Side-chain replacements in a minibinder against DedD

A tyrosine on one of the target's helices lay at the heart of this binding site, with nonpolar side chains and a few charges nearby. The target was the bacterial cell division protein DedD, possibly just one domain of it, and the binder was a helical protein of 66 residues. All structures and outcomes here were computed, and none was measured in an experiment.

Target sequence: MSTQEKWLNQGSIKDHGHLKPNEISQDQYFMDICRVVGEKGSCNRGRSGCVIVKEGQVIATGFVDAPAGSENCDMIGHQMRTIIKDTGEATQHCMRNCCAELNAIANASRQGVSLEGATLYTKMTPCYVRHCVHLIVSSGIKRVVCEKRFHDAELSEEIFQKAGVEISYLEEGIQEY

Starting binder sequence: MSIEEFIDKFEDILRKAGLSKKTAKQILKEAKEEVDDDYDDEDDDEAMLRLLQIVMPLVNRRRRRQ

Computed backbone of the complex, before any changes:
Amino acid sequence: MSTQEKWLNQGSIKDHGHLKPNEISQDQYFMDICRVVGEKGSCNRGRSGCVIVKEGQVIATGFVDAPAGSENCDMIGHQMRTIIKDTGEATQHCMRNCCAELNAIANASRQGVSLEGATLYTKMTPCYVRHCVHLIVSSGIKRVVCEKRFHDAELSEEIFQKAGVEISYLEEGIQEY
Amino acid sequence: MSIEEFIDKFEDILRKAGLSKKTAKQILKEAKEEVDDDYDDEDDDEAMLRLLQIVMPLVNRRRRRQ
């Protein structure tokens, strides 16, 4: 008998409802898991995770890390690159590690798991520069929940809006690097 | 992070979601045993995902009753 069968068959613990509003919300529950997953991240500039949920079930996770076979930021340091925005502003980005969102989507693909209609949980607004927002949209994800809004979120938010992807933020304020 | 460290942190999350300490520990112990039977010498990342998949539906259905 599987663990789920055992606990679902016990009358004393059977429960068909969702978490109550006066307890931790379902979005906060999955965000807490996202934070724990993020502790595995291999970059001291921001250890972040990503959790993808469909129908109340975690179907994929990911965290900031270099691809298999490559050394990560914790091992050999950051690989900084300067990106010039349309406004002429210069911004700095580490190009060594892959974003948690992209790793979670790649992990789902490797396991043959469809992301159509899913909700993605992440620390801050998925970035435009590394194309996280583009891949999220293209994967069929319909809702994104972030802990905090990234200071440079406008282009990502515009892309989500045009695609009919909902984005929401659990906390006020701006996430900075 | 080892799977054991993950289980400790996951227990805290389950308690915030309304499970008693005793119930949270027992569910995680049994889920871990199931994962260990399936994933000898496995990557902890796959074991963690499997653990989440076993336990999360039980949390969504834990309320009420008795």
């Amino acid at each position: 008998m599987s663990t789920q069968e055992k606990w679902l068959n016990q009358g004393s613990i059977k429960d068909h409802g969702h978490l109550k509003p006066n307890e931790i919300s379902q979005d906060q529950y999955f965000m807490d898991i996202c934070r724990v997953v993020g502790e595995k991240g291999s970059c001291n500039r921001g250890r972040s995770g990503c959790v993808i949920v469909k129908e109340g079930q975690v179907i994929a996770t990911g965290f900031v890390d270099a691809p298999a076979g490559s050394e990560n930021c914790d091992m050999i340091g950051h690989q900084m690159r300067t990106i010039i925005k349309d406004t002429g502003e210069a911004t700095q980005h580490c190009m060594r590690n892959c974003c948690a969102e992209l790793n979670a989507i790649a992990n789902a693909s490797r396991q043959g798991v469809s992301l159509e209609g899913a909700t993605l949980y992440t620390k801050m607004t998925p970035c435009y520069v590394r194309h996280c927002v583009h891949l999220i949209v293209s994967s069929g994800i319909k809702r994104v929940v972030c802990e905090k809004r990234f200071h440079d979120a406008e282009l990502s938010e515009e892309i989500f809006q045009k695609a009919g992807v909902e984005i929401s933020y659990l906390e006020e304020g701006i996430q900075e690097y | 992070m080892s799977i054991e460290e993950f289980i400790d942190k996951f227990e805290d999350i389950l308690r915030k979601a309304g499970l008693s300490k005793k119930t949270a520990k027992q569910i995680l112990k049994e889920a871990k045993e199931e994962v260990d039977d399936d994933y000898d010498d496995e990557d902890d990342d796959e074991a963690m995902l499997r653990l989440l998949q076993i336990v999360m539906p039980l949390v969504n259905r834990r309320r009420r009753r008795q």

The binder's first and third helices began against target Y29, I33 and V36, while its K9, K16 and D45 formed salt bridges with target E39, D32 and K40. Each trial made replacements in the best binder so far, called the template, and was compared with it.

The first trial was L52->H/R61->F/R62->H, all in the third helix. L52 had packed against target I33 and V58, R62 had grazed target I13 and L19, and R61 had no stable partner. The variant came out far behind in the prediction. It could not be placed on the target with confidence. A polar histidine probably suited the greasy patch under position 52 poorly, although the other replacements may have contributed.

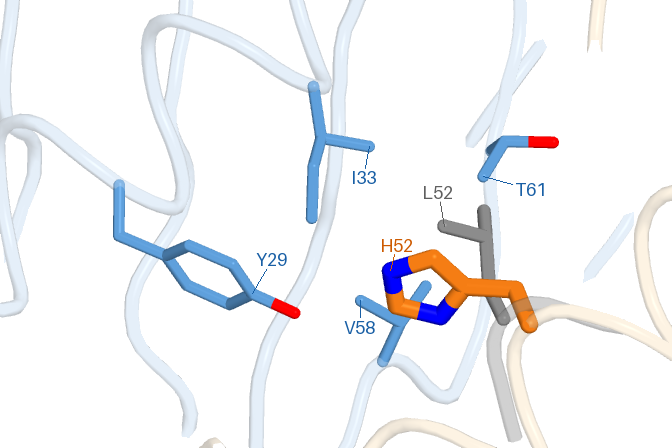
L52->H near target Y29, I33, V58 and T61, with the old side chain gray, the new one orange and target residues blue. Dashes in these pictures mark polar contacts in a single prediction; a bond that most other predictions lack is treated as absent in the text.

Trial 2 made Q26->F/R63->E/Q66->D. Of the old residues, only R63 had reached the target, brushing its K20. The prediction put this design behind the template. The binder shifted, F26 met target W7 and Q10, E63 lay against target Q26, and D66 stayed free. These added contacts did not explain the loss.

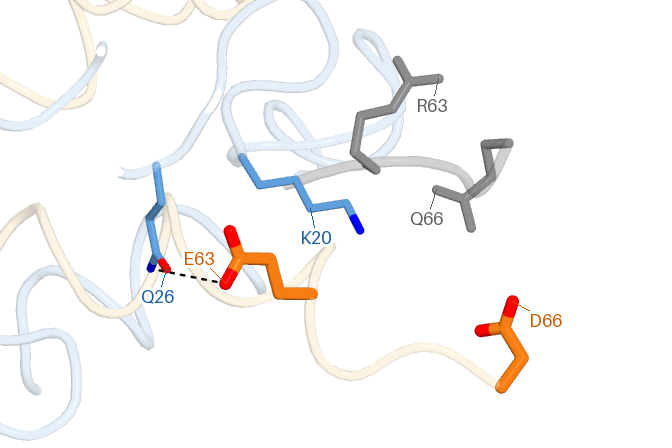
R63->E and Q66->D with target K20 and Q26, the old binder overlaid on the new pose.

In trial 3, A17->I/Q26->L/R61->Y changed one residue in each helix. A17 had rested on target I24, while Q26 and R61 had no lasting contacts. This combination came out ahead and became the template. In a shifted pose, I17 covered target N22 and I24, Y61 packed on target L8, and L26 remained unengaged. Binder K16 and G18 also gained backbone hydrogen bonds to target E23 and K20. Larger nonpolar surfaces may have seated the binder better, though no single replacement could be credited.

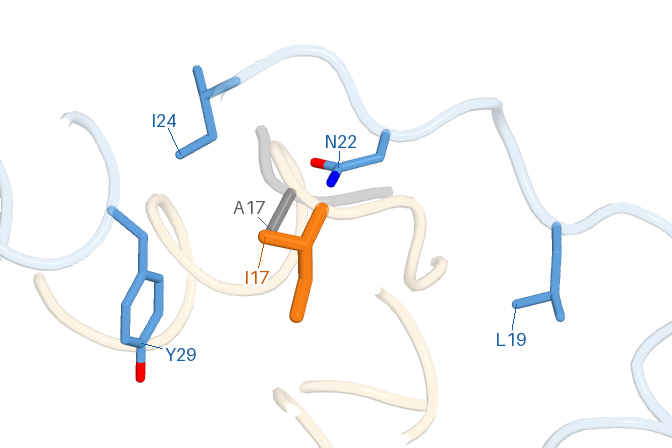
A17->I beside target L19, N22, I24 and Y29.

Trial 4 tested K22->R/N60->S. K22 had made no steady contact, whereas N60 had hydrogen-bonded to the backbone of target G56. The pair fell far behind in the prediction. R22 found no partner, S60 only skimmed target Q57, and binder F10 left target Y29 and I33. Serine was probably too short to keep the bond, but the loosened first helix may also have mattered.

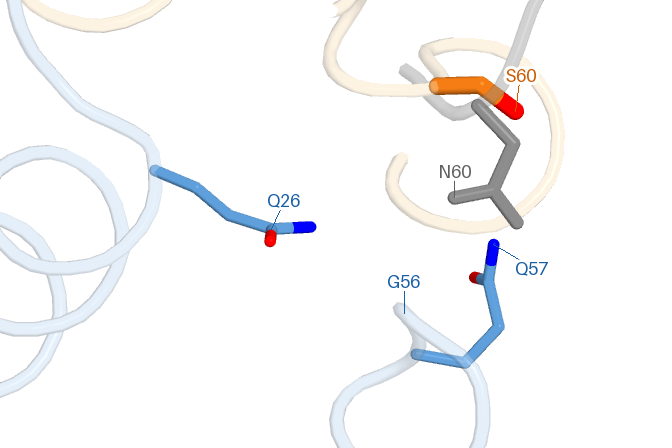
N60->S near target Q26, G56 and Q57.

Next came I27->V/M56->P/R63->L. I27 had packed on target W7, M56 on target Y29, F30, G56 and Q57, and R63 on target Q26. The design came out about level, and the template was retained. The pose moved, V27 and L63 lost touch with the target, and P56 just reached target Y29. Since proline also tends to disrupt helices, the contacts offered no good account of this tolerance.

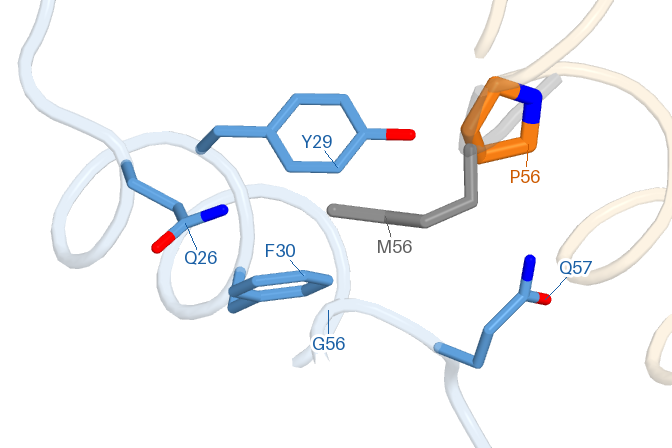
M56->P among target Q26, Y29, F30, G56 and Q57.

Trial 6 combined K9->Q/K22->N/I54->Q. K9 had lain across target V36 and paired with target E39, and K22 had been free. I54 had packed on target W7, with a backbone hydrogen bond to target Q4. The prediction left the variant far behind. In an altered pose, Q9 kept both partners but offered E39 only a neutral hydrogen bond. Q54 held the backbone bond without the tryptophan packing, and N22 touched nothing. Losing a charge pair and nonpolar cover together was a plausible cause.

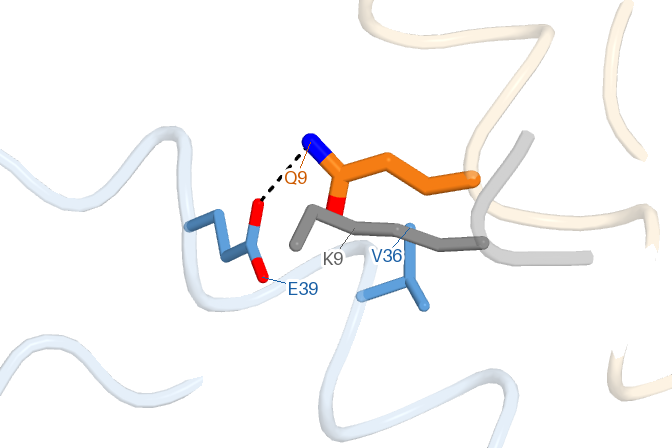
K9->Q with target V36 and E39.

The replacements in trial 7 were K16->R/N60->L. K16 had formed a salt bridge with target D32, packed on target I24 and bonded backbone to backbone with target E23. N60 had bonded to the backbone of target G56. Against the template, this design finished far behind. R16 preserved the salt bridge but lost the other contacts and sat near the like charge of target R35. L60 touched G56 but had no side-chain group for hydrogen bonding. Keeping the charge at 16 seemed insufficient, although either replacement could have been responsible.

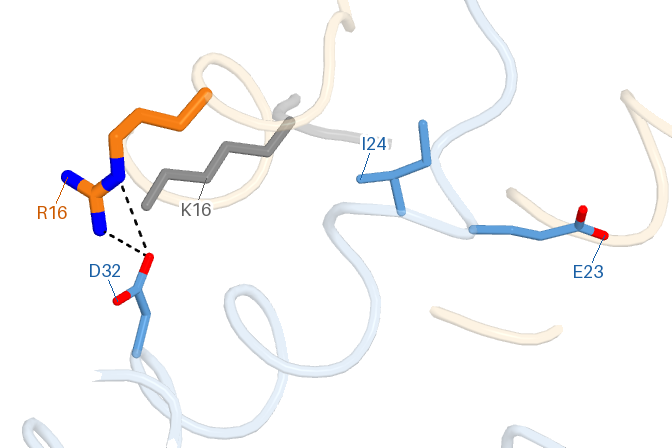
K16->R alongside target E23, I24 and D32.

Trial 8 introduced I17->A/V59->A/R63->L. I17 had covered target N22 and I24, V59 had touched target Y29, and R63 had touched target Q26. The result was far behind in the prediction. Both alanines contacted Y29, and L63 spread over target N22, Q26 and Y29, but binder F10 lost its contact with Y29. Because R63->L had been tolerated in trial 5, suspicion fell more on the two shrunken side chains.

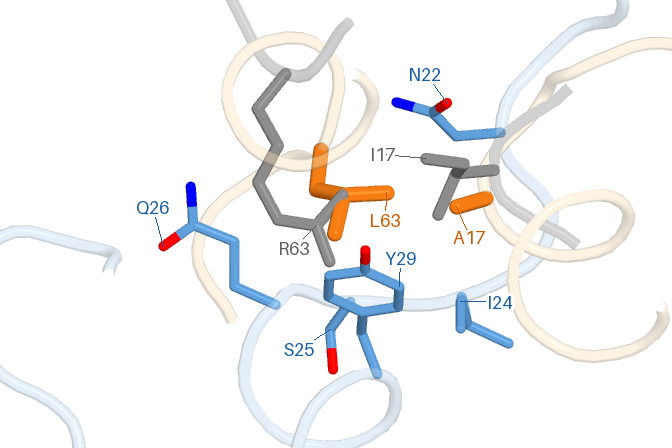
R63->L and I17->A around target N22, I24, S25, Q26 and Y29.

Trial 9 was E46->L/M48->H, early in the third helix. E46 had grazed target Q111, and M48 had packed along target K40. The prediction placed this pair ahead, and both replacements entered the template. L46 remained marginal, while H48 kept the packing and added a hydrogen bond to K40. An uncharged histidine can accept such a bond from lysine, making it the likelier contributor, though it was not tested alone.

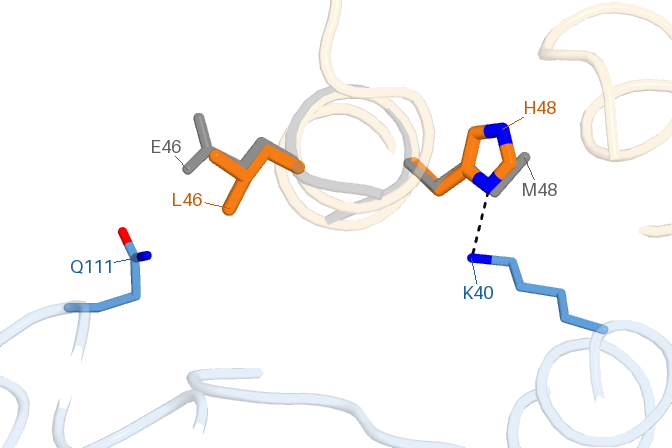
M48->H and E46->L with target K40 and Q111.

In trial 10, the template received I17->N/M56->P/N60->A. I17 had contacted target N22 and I24, M56 had contacted target Y29, F30 and Q57, and N60 had bonded to target G56. The design came out behind. With the binder repositioned, N17 kept only I24, P56 moved to target L8, and A60 hardly touched that leucine. The backbone bonds to target E23 and K20 disappeared. Proline had been tolerated before, so the replacements at 17 and 60 may have mattered more.

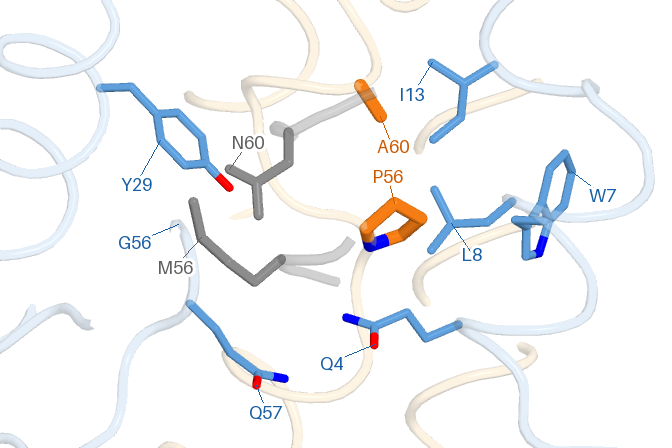
M56->P and N60->A with target Q4, W7, L8, I13, Y29, G56 and Q57.

Trial 11 made two conservative replacements, I13->V/D45->N. Binder I13 had nestled against target Y29, D32 and I33. D45 had formed a salt bridge with target K40 and packed on target F63. The variant landed far behind in the prediction. V13 no longer reached I33, and N45 kept F63 but held K40 through a neutral hydrogen bond. Both the isoleucine's length and the aspartate's charge may have been needed.

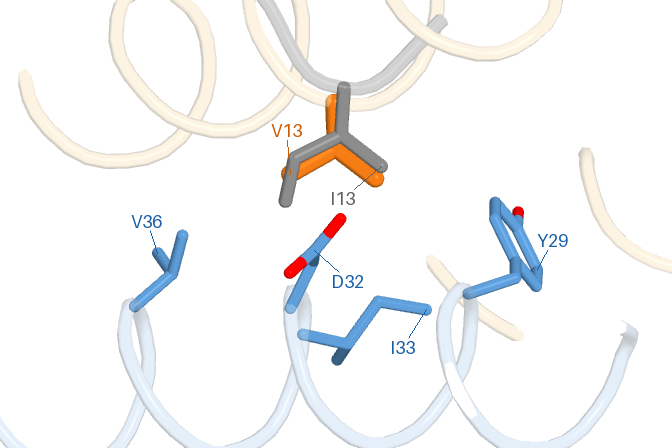
Binder I13->V facing target Y29, D32, I33 and V36.

Trial 12 brought I27->V/L58->I/R62->I. I27 had touched target W7, L58 had touched target W7 and I13, and R62 had hydrogen-bonded to the backbone of target K20. This set came out ahead and was carried forward. V27 stayed on W7, I58 added target L8 to its partners, and I62 lightly touched target L19. Binder T23 and L26 also closed onto W7. A snugger nonpolar fit around the tryptophan probably outweighed the lost hydrogen bond.

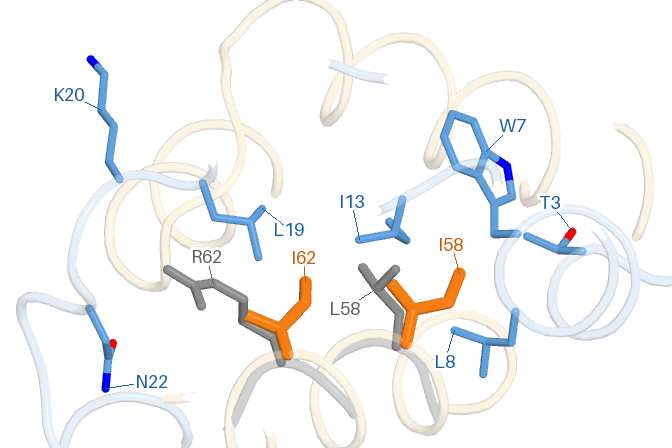
L58->I and R62->I amid target T3, W7, L8, I13, L19, K20 and N22.

L14->M/V59->A/I62->V followed in trial 13. L14 had brushed target Y29, V59 had packed on it, and I62 had brushed target L19. In the prediction, the variant dropped behind. M14 had no stable contact, A59 stayed on Y29, and V62 packed on target I13 and L19. Binder E30 slipped off target W7, and I58 off target I13. As in trial 8, alanine at 59 may have given the tyrosine too little surface.

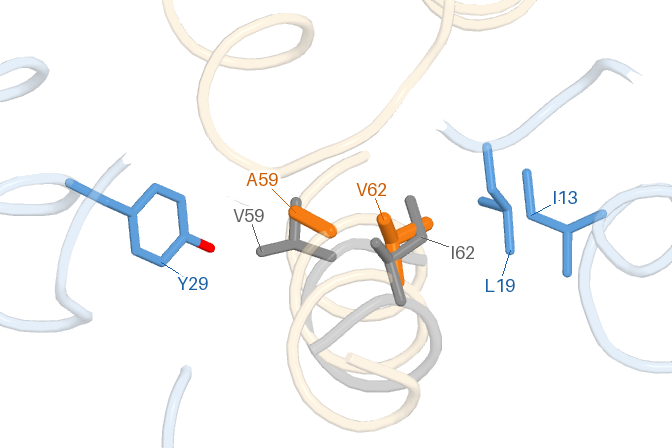
I62->V and V59->A near target I13, L19 and Y29.

Trial 14 applied L19->I/E30->S/D45->G. Binder L19 had grazed target I13 and L19, and D45 had engaged target K40 and F63. E30 had formed a salt bridge with target K6, packed on and hydrogen-bonded to target W7, and made a backbone bond to target T3. The design came out far behind. I19 remained peripheral, S30 touched only T3, and G45 scarcely reached K40. Removing the acidic partners of both lysines was the likely cost, and glycine may also have weakened the third helix.

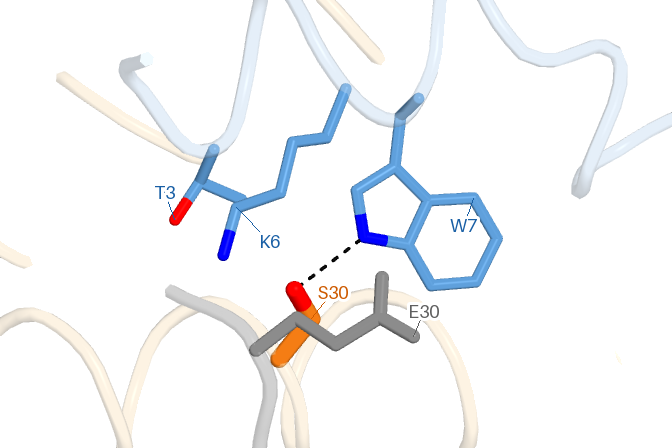
E30->S beside target T3, K6 and W7.

Trial 15 consisted of G18->L/D45->L/R63->M. G18, in a loop, had bonded backbone to backbone with target K20, and D45 had paired with target K40. R63 had packed on target Q26 and bonded to the backbone of target I24. The prediction set this variant far behind the template. No reliable pose emerged. Leucine could not supply the charge at 45 and may have strained a turn suited to glycine, but the causes could not be separated.

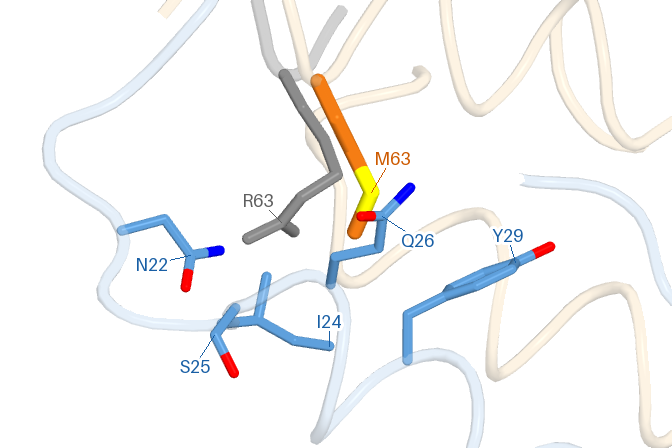
R63->M near target N22, I24, S25, Q26 and Y29.

Trial 16 paired I58->L/N60->S. I58 had packed on target W7, L8 and I13, while N60 by then only skimmed target G56. The variant came out behind. L58 kept the same partners and S60 had none, while binder T23 left target W7 and F10 left target I33. Isoleucine's branching may have fitted better, although serine at 60 had also accompanied a loss in trial 4.

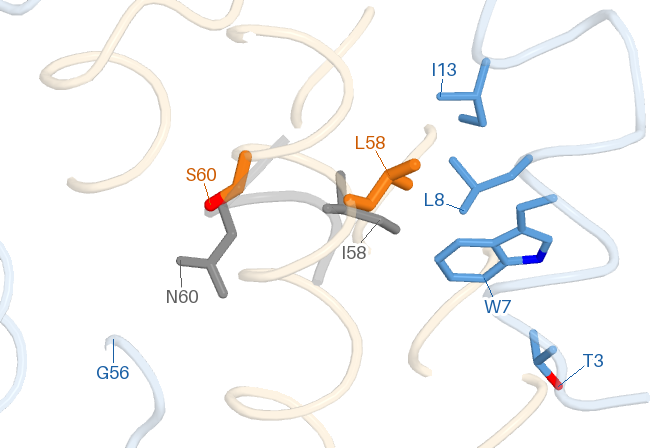
I58->L and N60->S with target T3, W7, L8, I13 and G56.

The best design was the template from trial 12, which came out far ahead of the starting binder in the prediction and had a confidently modelled interface. It carried A17->I/Q26->L/I27->V/E46->L/M48->H/L58->I/R61->Y/R62->I.

Final binder sequence: MSIEEFIDKFEDILRKIGLSKKTAKLVLKEAKEEVDDDYDDEDDDLAHLRLLQIVMPIVNYIRRRQ

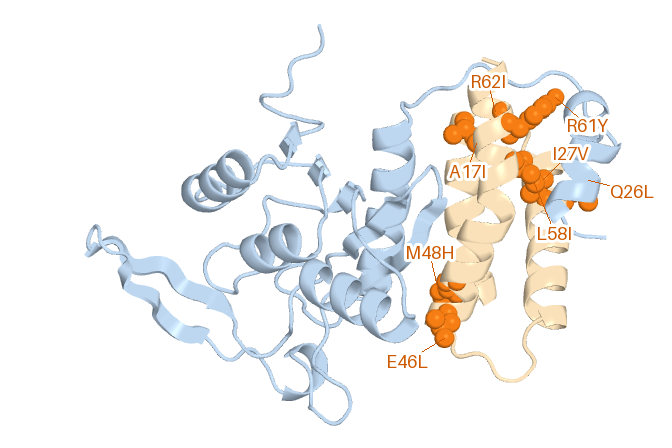
The final complex, with the target pale blue, the binder pale orange and side chains differing from the start as orange spheres.

Overall, the predictions favored nonpolar cover on two patches of this target. Binder F10, I13, L52 and V59 lay over target Y29 and I33, with I17 on nearby target I24. Binder L26, V27, I58 and Y61 covered the patch formed by target W7, L8 and I13. Around these, the favored designs matched the target's charges, with binder lysines at 9 and 16 for target E39 and D32, glutamate at 30 for target K6, and aspartate at 45, joined by histidine at 48, for target K40. They also kept glycine at 18 and asparagine at 60.

The predictions disfavored designs that neutralized those salt bridges, shortened the side chains at 13, 17 or 59, or put histidine at 52, while positions 56 and 63 appeared more forgiving. Since every replacement was tested in company, the firmest preferences were those seen repeatedly, above all for the aspartate facing target K40.